Designing a nanobody against a Gloeothece DUF5678 protein

The binder covers two neighbouring patches on a DUF5678 domain-containing protein from Gloeothece: a helical stretch rich in leucine and tyrosine, and another lined with acidic side chains. All structures and outcomes here are computed predictions, and none comes from an assay.

Target: MFAHNTDLYNSHEVDEKIRKIAEAAIEKDKLTEEQEEKLKKLYFQYVGEEEYYYGKRQEESFNKNLPILIKQYSGKYVLFEDGKVIDYDLDEDTLLDRVEETDFYQSRNAIYVRQVPQYTL

Starting nanobody: EVQLVESGGGLVQPGGSLRLSCTTSTSRIRRLVMGWYRQAPGKQRELVASIAPKGITDYADSMKGRFTISRDNARNTVFLEMNNLTTEDTAVYYCNAFRLSFDGVSPAYWGQGTQVTVSS

Co-folded model of the target and the binder:
């Protein structure tokens, strides 16, 4: 059944561990209803309504893609939009120093940057 | 922790101008909402102006056209240009910062304030 029994997880065991890490990260970051209302109110006041909804859409997309992101970008900061990683770095400030000079940044009123949860075998 | 230091306050005549600065050496301001509040004697602290990481600004209605907020992320500094000052602008001016992200809001950080006095 298994090709080798000394050194590898099968792909189902690895995928299951990554999926559990993704689920835990999503649950850890989940805001209460009160926290969400406060966040929304502050965004509307200080940033903008459209920017709030842009960010919520990106968060939903990020969470849907989180298992793939963990496999490919474990522990890294990603500039993310609509299922795509635009740029990434181990260090958030290094990423942002680079991003702030791009047409991508200059053409948008908001960006979505998150650290991907870390996974090690 | 963000430590904020205001400067640029002082005494100025009515109709005059003043530039306030707020600087931190303990963090980068690029991800922070930065702002200025003021408190006159016997009054509640009120928003003067705020500026988001991407430069979107918000002003109290009474300040529009006279006050301008700006940020210099490279120098970790936010400014308030105050023009056409009146005695009603006399107050202690406070710098404020907080991080606003989709996984939460940080506690607000406050400077100790700088006095602005508009007097003949």
């Amino acid at each position: 059944m298994f090709a080798h029994n000394t050194d590898l997880y099968n792909s189902h065991e690895v995928d299951e561990k990554i999926r559990k890490i993704a689920e835990a990260a999503i649950e850890k970051d989940k805001l209460t209803e009160e926290q969400e209302e406060k966040l929304k109110k502050l965004y509307f006041q200080y940033v903008g309504e459209e920017e709030y909804y842009y960010g919520k859409r990106q968060e939903e997309s990020f969470n849907k893609n989180l298992p793939i992101l963990i496999k490919q970008y474990s522990g890294k900061y990603v500039l993310f939009e609509d299922g795509k990683v635009i740029d990434y770095d181990l260090d958030e400030d290094t990423l942002l120093d680079r991003v702030e000079e791009t047409d991508f940044y200059q053409s948008r009123n908001a960006i979505y940057v998150r650290q991907v949860p870390q996974y090690t075998l | 922790e963000v430590q904020l230091v205001e400067s640029g306050g002082g005494l100025v005549q009515p109709g005059g101008s003043l530039r306030l600065s707020c600087t931190t050496s303990t963090s980068r301001i690029r991800r922070l909402v930065m702002g200025w509040y003021r408190q006159a004697p016997g009054k509640q602290r009120e928003l003067v102006a705020s500026i988001a990481p991407k430069g979107i600004t918000d002003y109290a209605d009474s300040m529009k056209g006279r006050f301008t907020i700006s940020r210099d992320n490279a120098r970790n500094t936010v400014f308030l240009e105050m023009n056409n000052l009146t005695t009603e602008d006399t107050a202690v001016y406070y710098c404020n910062a907080f991080r606003l992200s989709f996984d939460g809001v940080s506690p607000a950080y406050w400077g100790q304030g700088t006095q602005v006095t508009v007097s003949s």

Numbering is sequential along each chain, not an antibody scheme. Mutated residues belong to the binder and the residues they touch to the target. Each variant is built on and compared with the incumbent, the best design so far.

1. Ile56 in CDR2 rests against Val47 and Glu51, while Ser101 in CDR3 grazes Leu39 and Tyr43. Will the target be bound less tightly after I56V+S101T? Yes, far less tightly, by prediction. The binder adopts a different pose, with Val56 against Gln45 and Thr101 just reaching Tyr43, so neither mutation can be blamed alone.

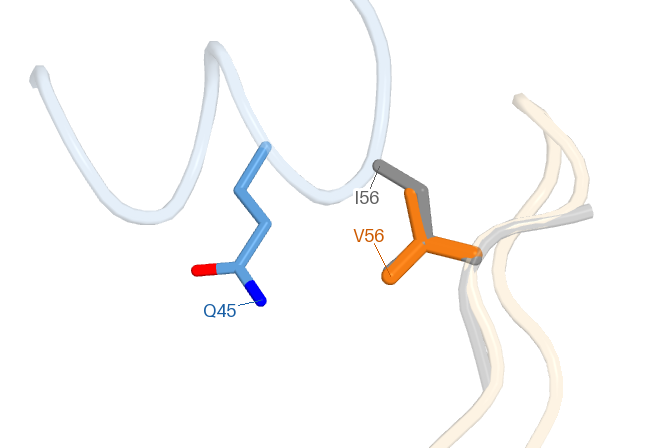
I56V near target Gln45, with the old binder laid onto the new pose, the old side chain gray, the new orange and target residues blue. Each close-up shows one of several predicted models, with close polar atoms joined by dashes; the discussion ignores those that don't recur across predictions.

2. Phe102 in CDR3 lies against Tyr43, Tyr52, Gly55 and Tyr112. What happens if it changes along with Ile56, in I56V+F102W? Predicted binding stays put. Trp102 keeps the same partners, suggesting room for a larger ring, while Val56 only brushes Tyr46 and Val47.

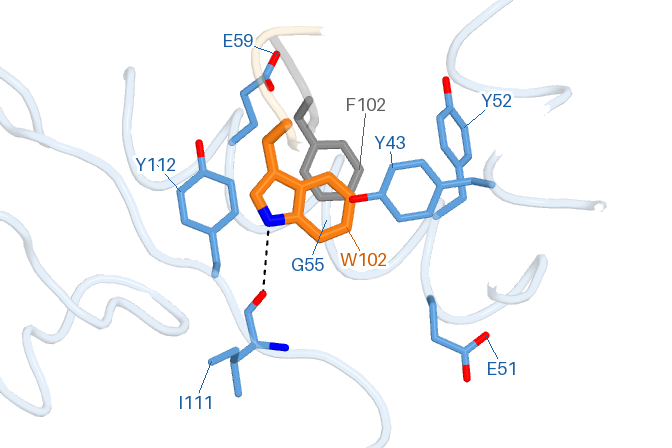
F102W among target Tyr43, Tyr52, Gly55 and Tyr112.

3. Asp58 in CDR2 barely reaches Gln45. Does changing it with Ser101 and Phe102, in D58N+S101T+F102W, strengthen the binder's hold? Yes, predicted binding strengthens, and this variant becomes the incumbent. Asn58 hydrogen-bonds to the Gln45 backbone, Thr101's backbone bonds to Tyr43, and Trp102 rests on Tyr112. Binder Arg31 trades Glu92 for Asp93 and Asp97. The new hydrogen bonds plausibly help, though no mutation is isolated.

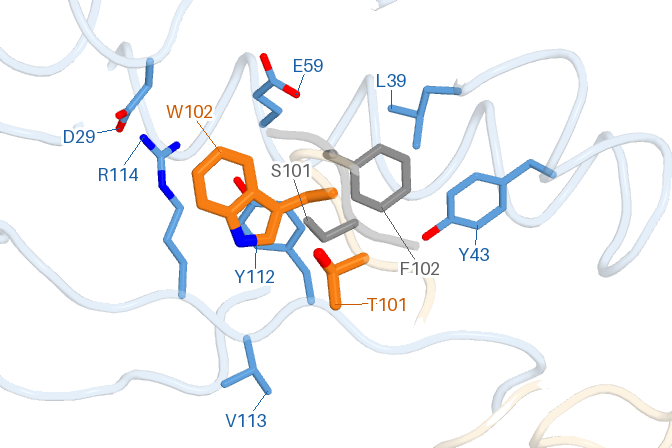
F102W and S101T near target Tyr43, Tyr112 and Arg114.

4. In CDR3, Phe98 packs against Tyr46, Arg99 pairs with Glu92, and Trp102 meets Tyr112. Say we introduce F98Y+R99K+W102H: gain, loss or no real change? A large predicted loss. Tyr98 and Lys99 hardly touch the old partners, and His102 moves to Tyr52 and Gly55. Even conservative changes apparently loosen this loop's fit.

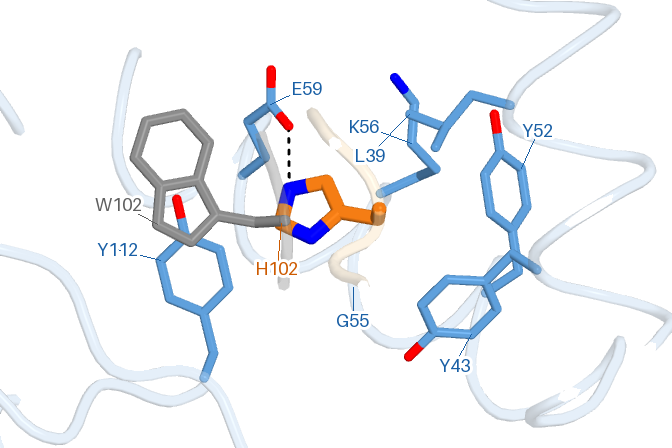
W102H near target Tyr52, Gly55 and Tyr112.

5. Arg28 in CDR1 forms salt bridges with Asp93 and Asp97, and Gly104 in CDR3 skims Leu39. Will R28I+G104P loosen the grip? Yes, the modelled grip is far looser. Ile28 cannot pair with the aspartates. Pro104 meets Asp29 and Leu31, but binder Val105 leaves Leu42. Lost charge and a stiffened loop may both contribute.

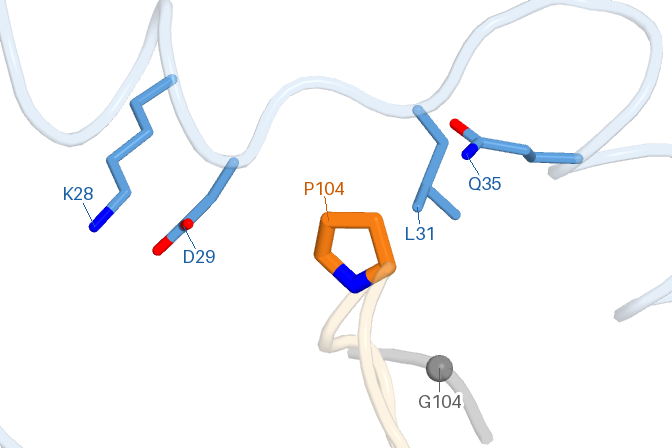
G104P near target Asp29 and Leu31, with the old binder laid onto the new pose.

6. In CDR2, Ser50 sits against Tyr46, while Lys54 hydrogen-bonds to the backbone of Tyr105 and Arg108. What follows from S50T+K54W? Predicted binding decreases sharply. Thr50 keeps Tyr46, and Trp54 spreads over Tyr105, Asn109, Ala110 and Ile111 without those hydrogen bonds. Extra packing seems a poor substitute for an amine that satisfies backbone oxygens.

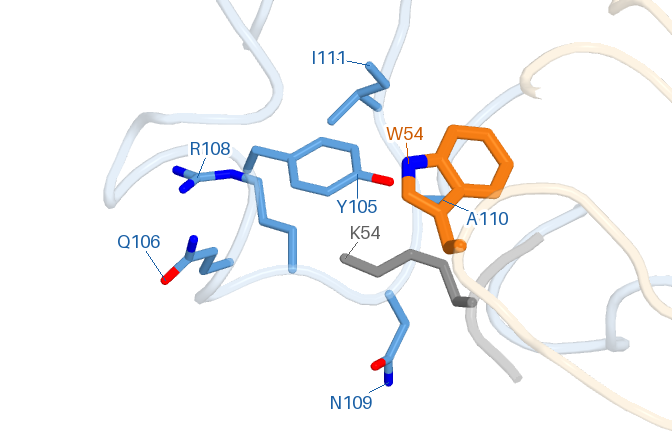
K54W beside target Tyr105, Arg108, Asn109 and Ile111.

7. Arg28 pairs with its two aspartates, and Ile56 now only brushes Tyr46, Val47 and Glu51. Does R28I+I56V strengthen the hold? No, computed binding gets weaker. Ile28 finds no steady partner, while Val56 remains peripheral. Since variant 2 tolerates valine, the lost salt bridges are the likelier cause.

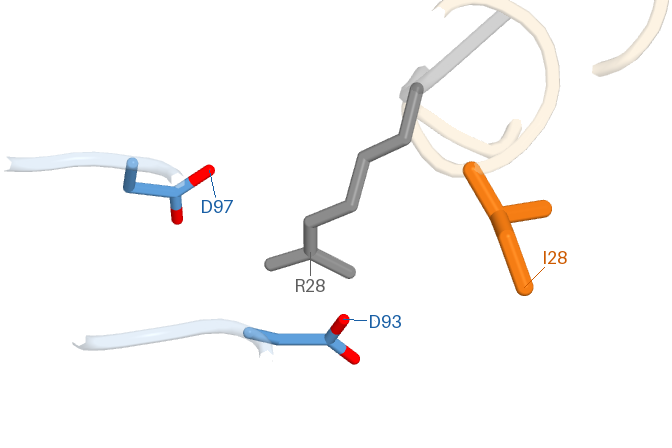
R28I near target Asp93 and Asp97.

8. Leu100 in CDR3 nestles against Leu42 and Tyr43, and Gly104 skims Leu39. Is L100W+G104I a gain, a loss or neither? A large loss is predicted. Trp100 trades Leu42 for Val47, and Ile104 makes no lasting contact. The ring may be too bulky for leucine's place, though both mutations could matter.

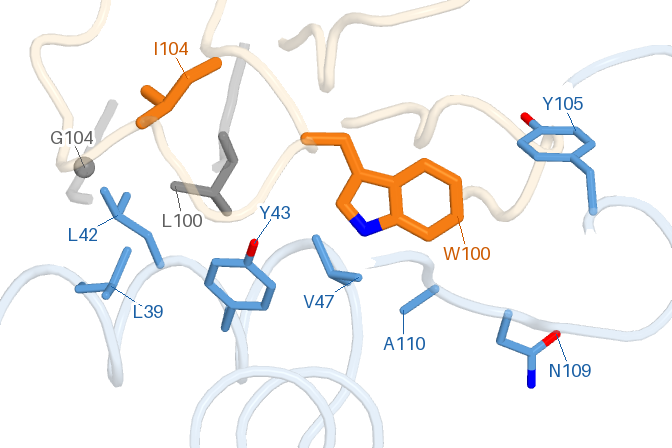
L100W and G104I with target Leu39, Leu42, Tyr43 and Val47.

9. Ser50 touches Tyr46, Lys54 bonds to the target backbone, and Gly104 lies near Leu39. Will binding be less tight after S50L+K54V+G104V? Yes, much less tight in the model. Leu50 keeps Tyr46, Val54 scarcely reaches Asn109, and Val104 has no steady partner. Binder Arg31 also swaps three acidic partners for Glu92. Losing lysine's hydrogen bonds is again a plausible cost.

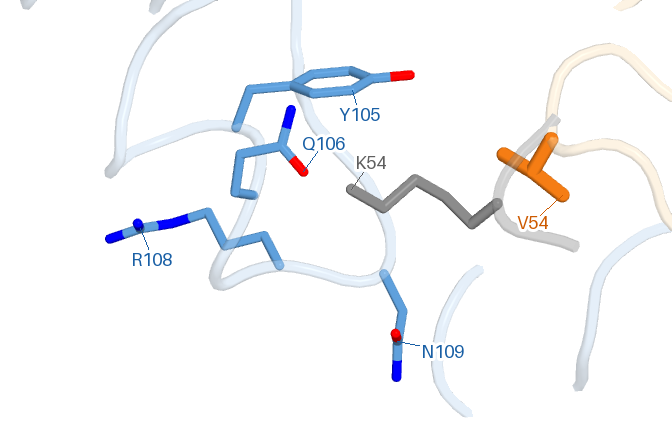
K54V near target Tyr105, Arg108 and Asn109.

10. Arg28 bridges Asp93 and Asp97, and Asn58 bonds to the Gln45 backbone. What happens with R28H+N58Q? Predicted binding decreases. His28 hydrogen-bonds to Asp93 but forms no salt bridge, and Gln58 loses the backbone bond. Histidine's mostly neutral ring and glutamine's extra length may each fit less well.

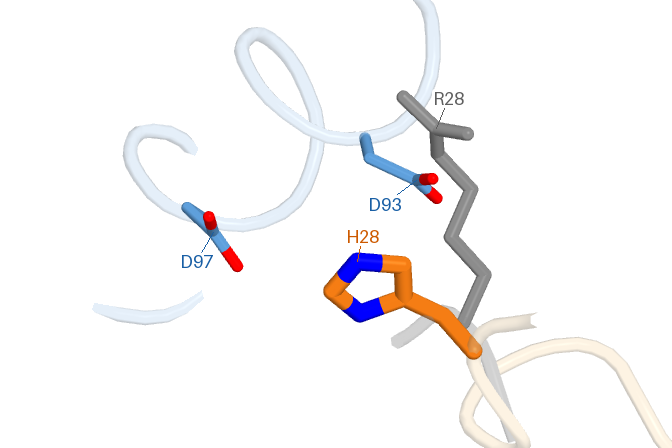
R28H near target Asp93 and Asp97, with the old binder laid onto the new pose.

11. Besides Arg28's salt bridges, the incumbent has Thr101's backbone bond to Tyr43 and Gly104's light touch on Leu39. Does R28K+T101I+G104R strengthen the hold? No, predicted binding stays roughly where it was. Lys28 keeps Asp97, and Ile101 loses the Tyr43 bond. Arg104 pairs with Glu92 and bonds to the Val113 backbone, while binder Arg99 switches to Asp93. Gains and losses may cancel.

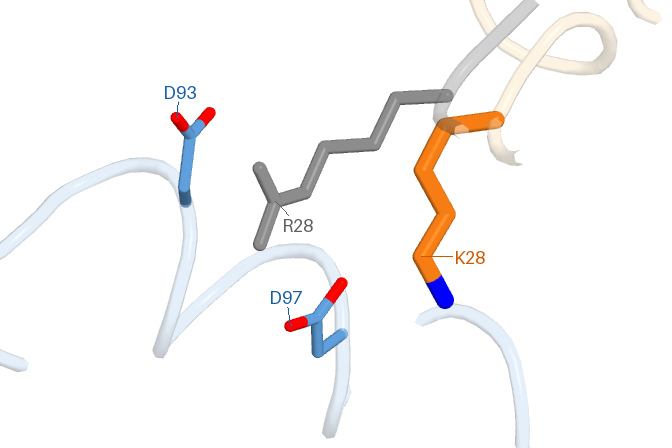
R28K near target Asp93 and Asp97.

12. Ser50 rests on Tyr46, and Ile56 brushes Tyr46, Val47 and Glu51. Say we build S50L+I56R: gain, loss or no real change? A predicted loss. Leu50 stays on Tyr46 and Arg56 bonds to the Val47 backbone, but binder Arg28 loses its Asp93 bridge and Arg31 loses both aspartates. Added bulk in CDR2 may disturb CDR1's seating.

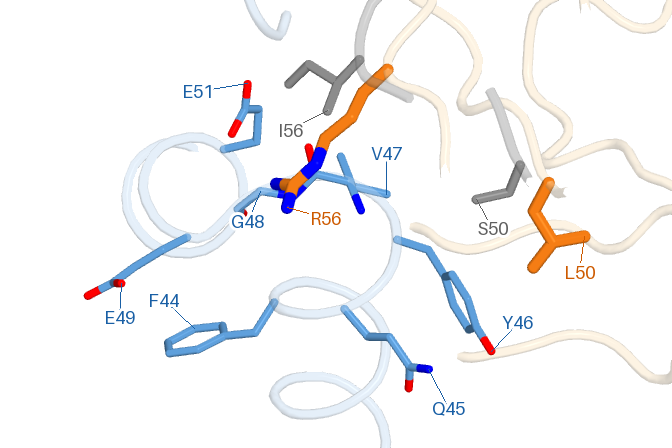
I56R and S50L near target Tyr46, Val47 and Glu51.

13. Pro53 in CDR2 grazes Tyr105, and Leu100 meets Leu42 and Tyr43. Will P53S+L100Y leave the target less tightly bound? Yes, according to the prediction. Ser53 still grazes Tyr105. Tyr100 reaches Val47 and hydrogen-bonds to Glu51 but, like tryptophan, abandons Leu42, and binder Arg99 loses Glu92. An aromatic ring again seems ill suited here.

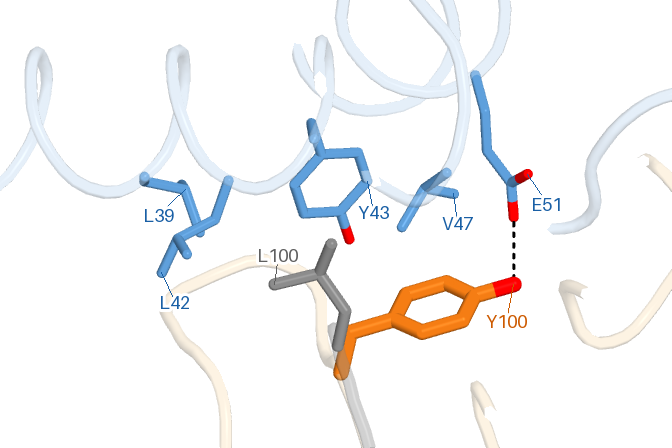
L100Y among target Leu42, Tyr43, Val47 and Glu51.

14. Arg28 faces the aspartates, and Leu100 faces Leu42 and Tyr43. What does R28E+L100I do? Computed binding decreases. Ile100 keeps both partners and adds Leu39, whereas Glu28 puts a negative charge beside Asp93. Repulsion in place of attraction is the likelier explanation.

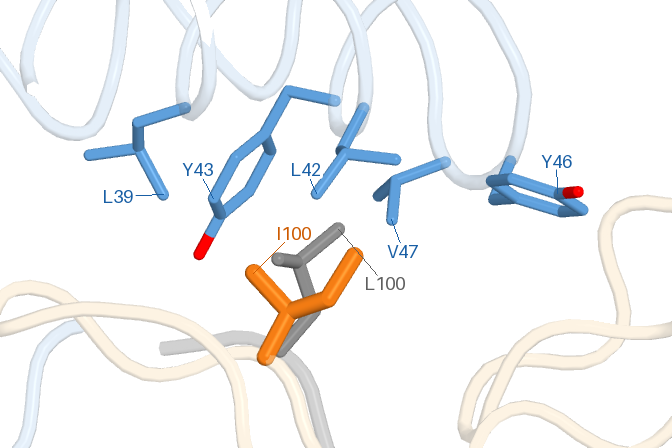
L100I beside target Leu39, Leu42 and Tyr43.

15. Arg28 holds both aspartates, while Gly104 hardly touches Leu39. Does R28K+G104S strengthen the hold? No, predicted binding is about unchanged. Lys28 lies against Asp93 and pairs with Asp97, and Ser104 stays marginal. Both lysine variants hold level, suggesting that positive charge is what position 28 needs.

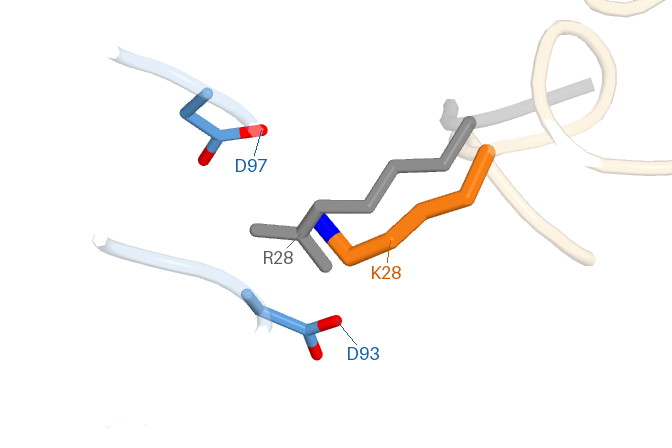
R28K with target Asp93 and Asp97.

16. Arg30 in CDR1 pairs with Glu100 and Glu101, and Arg99 with Glu92. Does R30Y+R99F bring a gain, a loss or no real change? A large predicted loss. Tyr30 packs against Leu96 and hydrogen-bonds to Asp97 and Glu100, but Phe99 finds no stable partner, and binder Arg31 exchanges three salt bridges for one. Removing two positive charges probably costs dearly on this acidic surface.

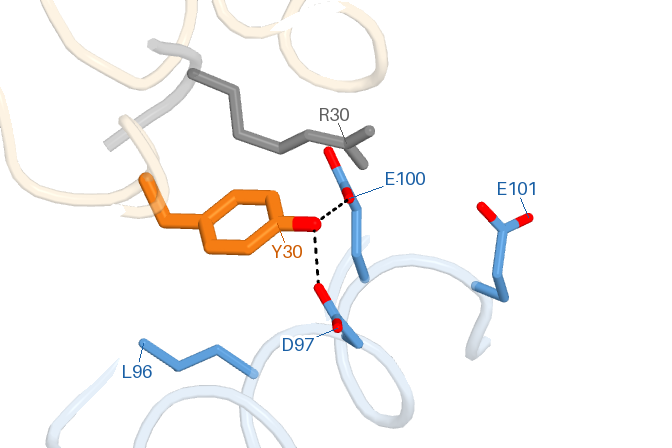
R30Y near target Leu96, Asp97, Glu100 and Glu101.

17. Ile56 brushes Tyr46, Val47 and Glu51, and Gly104 skims Leu39. Will the target be bound less tightly after I56K+G104S? No, more tightly by prediction, making this the new incumbent. Lys56 lightly touches Phe44, Tyr46, Val47 and Gly48, Ser104 stays near Leu39, and binder Trp102 gains Glu59. Variant 15 shares the serine and that Glu59 contact without improving, which hints at Lys56, but the contacts do not explain the gain.

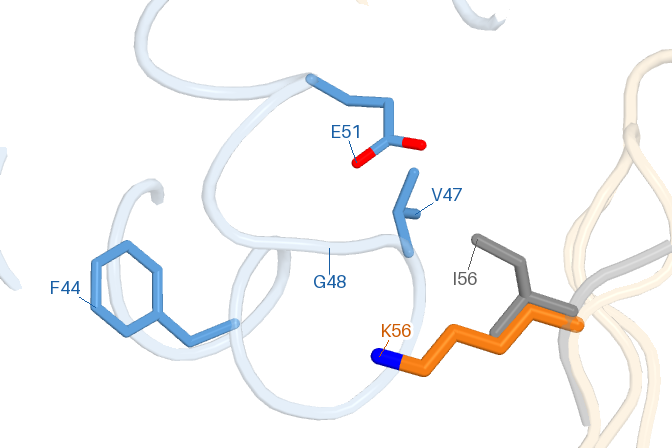
I56K near target Phe44, Val47, Gly48 and Glu51.

The best design overall is variant 17, which carries I56K+D58N+S101T+F102W+G104S. It is predicted to bind far better than the start, with a confidently modelled interface.

Final nanobody: EVQLVESGGGLVQPGGSLRLSCTTSTSRIRRLVMGWYRQAPGKQRELVASIAPKGKTNYADSMKGRFTISRDNARNTVFLEMNNLTTEDTAVYYCNAFRLTWDSVSPAYWGQGTQVTVSS

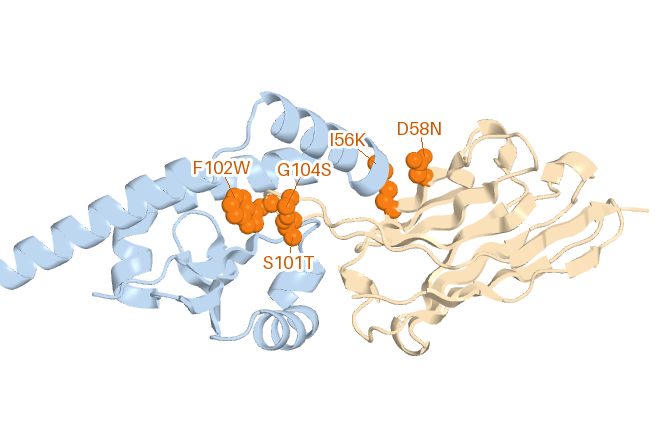
The final complex, with the target pale blue, the binder pale orange and side chains that differ from the start as orange spheres.

What does this target want? The predictions favor positive side chains facing its Glu92, Asp93, Asp97 and Glu100: arginine at binder positions 30, 31 and 99, and arginine or lysine at 28. They favor Lys54 and Asn58 for hydrogen bonds to the target backbone, with Thr101's backbone bonding to Tyr43. Target Tyr46 is surrounded by binder Val33, Tyr37, Leu47, Ser50 and Phe98, while Leu42 and Tyr43 suit an aliphatic residue at 100, and Tyr112 a large aromatic at 102. At the edge, Lys56 and Ser104 do well together.

Because every variant combines mutations, the cautions are inferences. The predictions disfavor neutral or acidic residues at 28, hydrophobic replacements for Lys54, larger side chains at 50, aromatic rings at 100, and proline, valine or isoleucine at 104. New contacts alone do not ensure better predicted binding, especially when existing salt bridges or backbone hydrogen bonds are lost.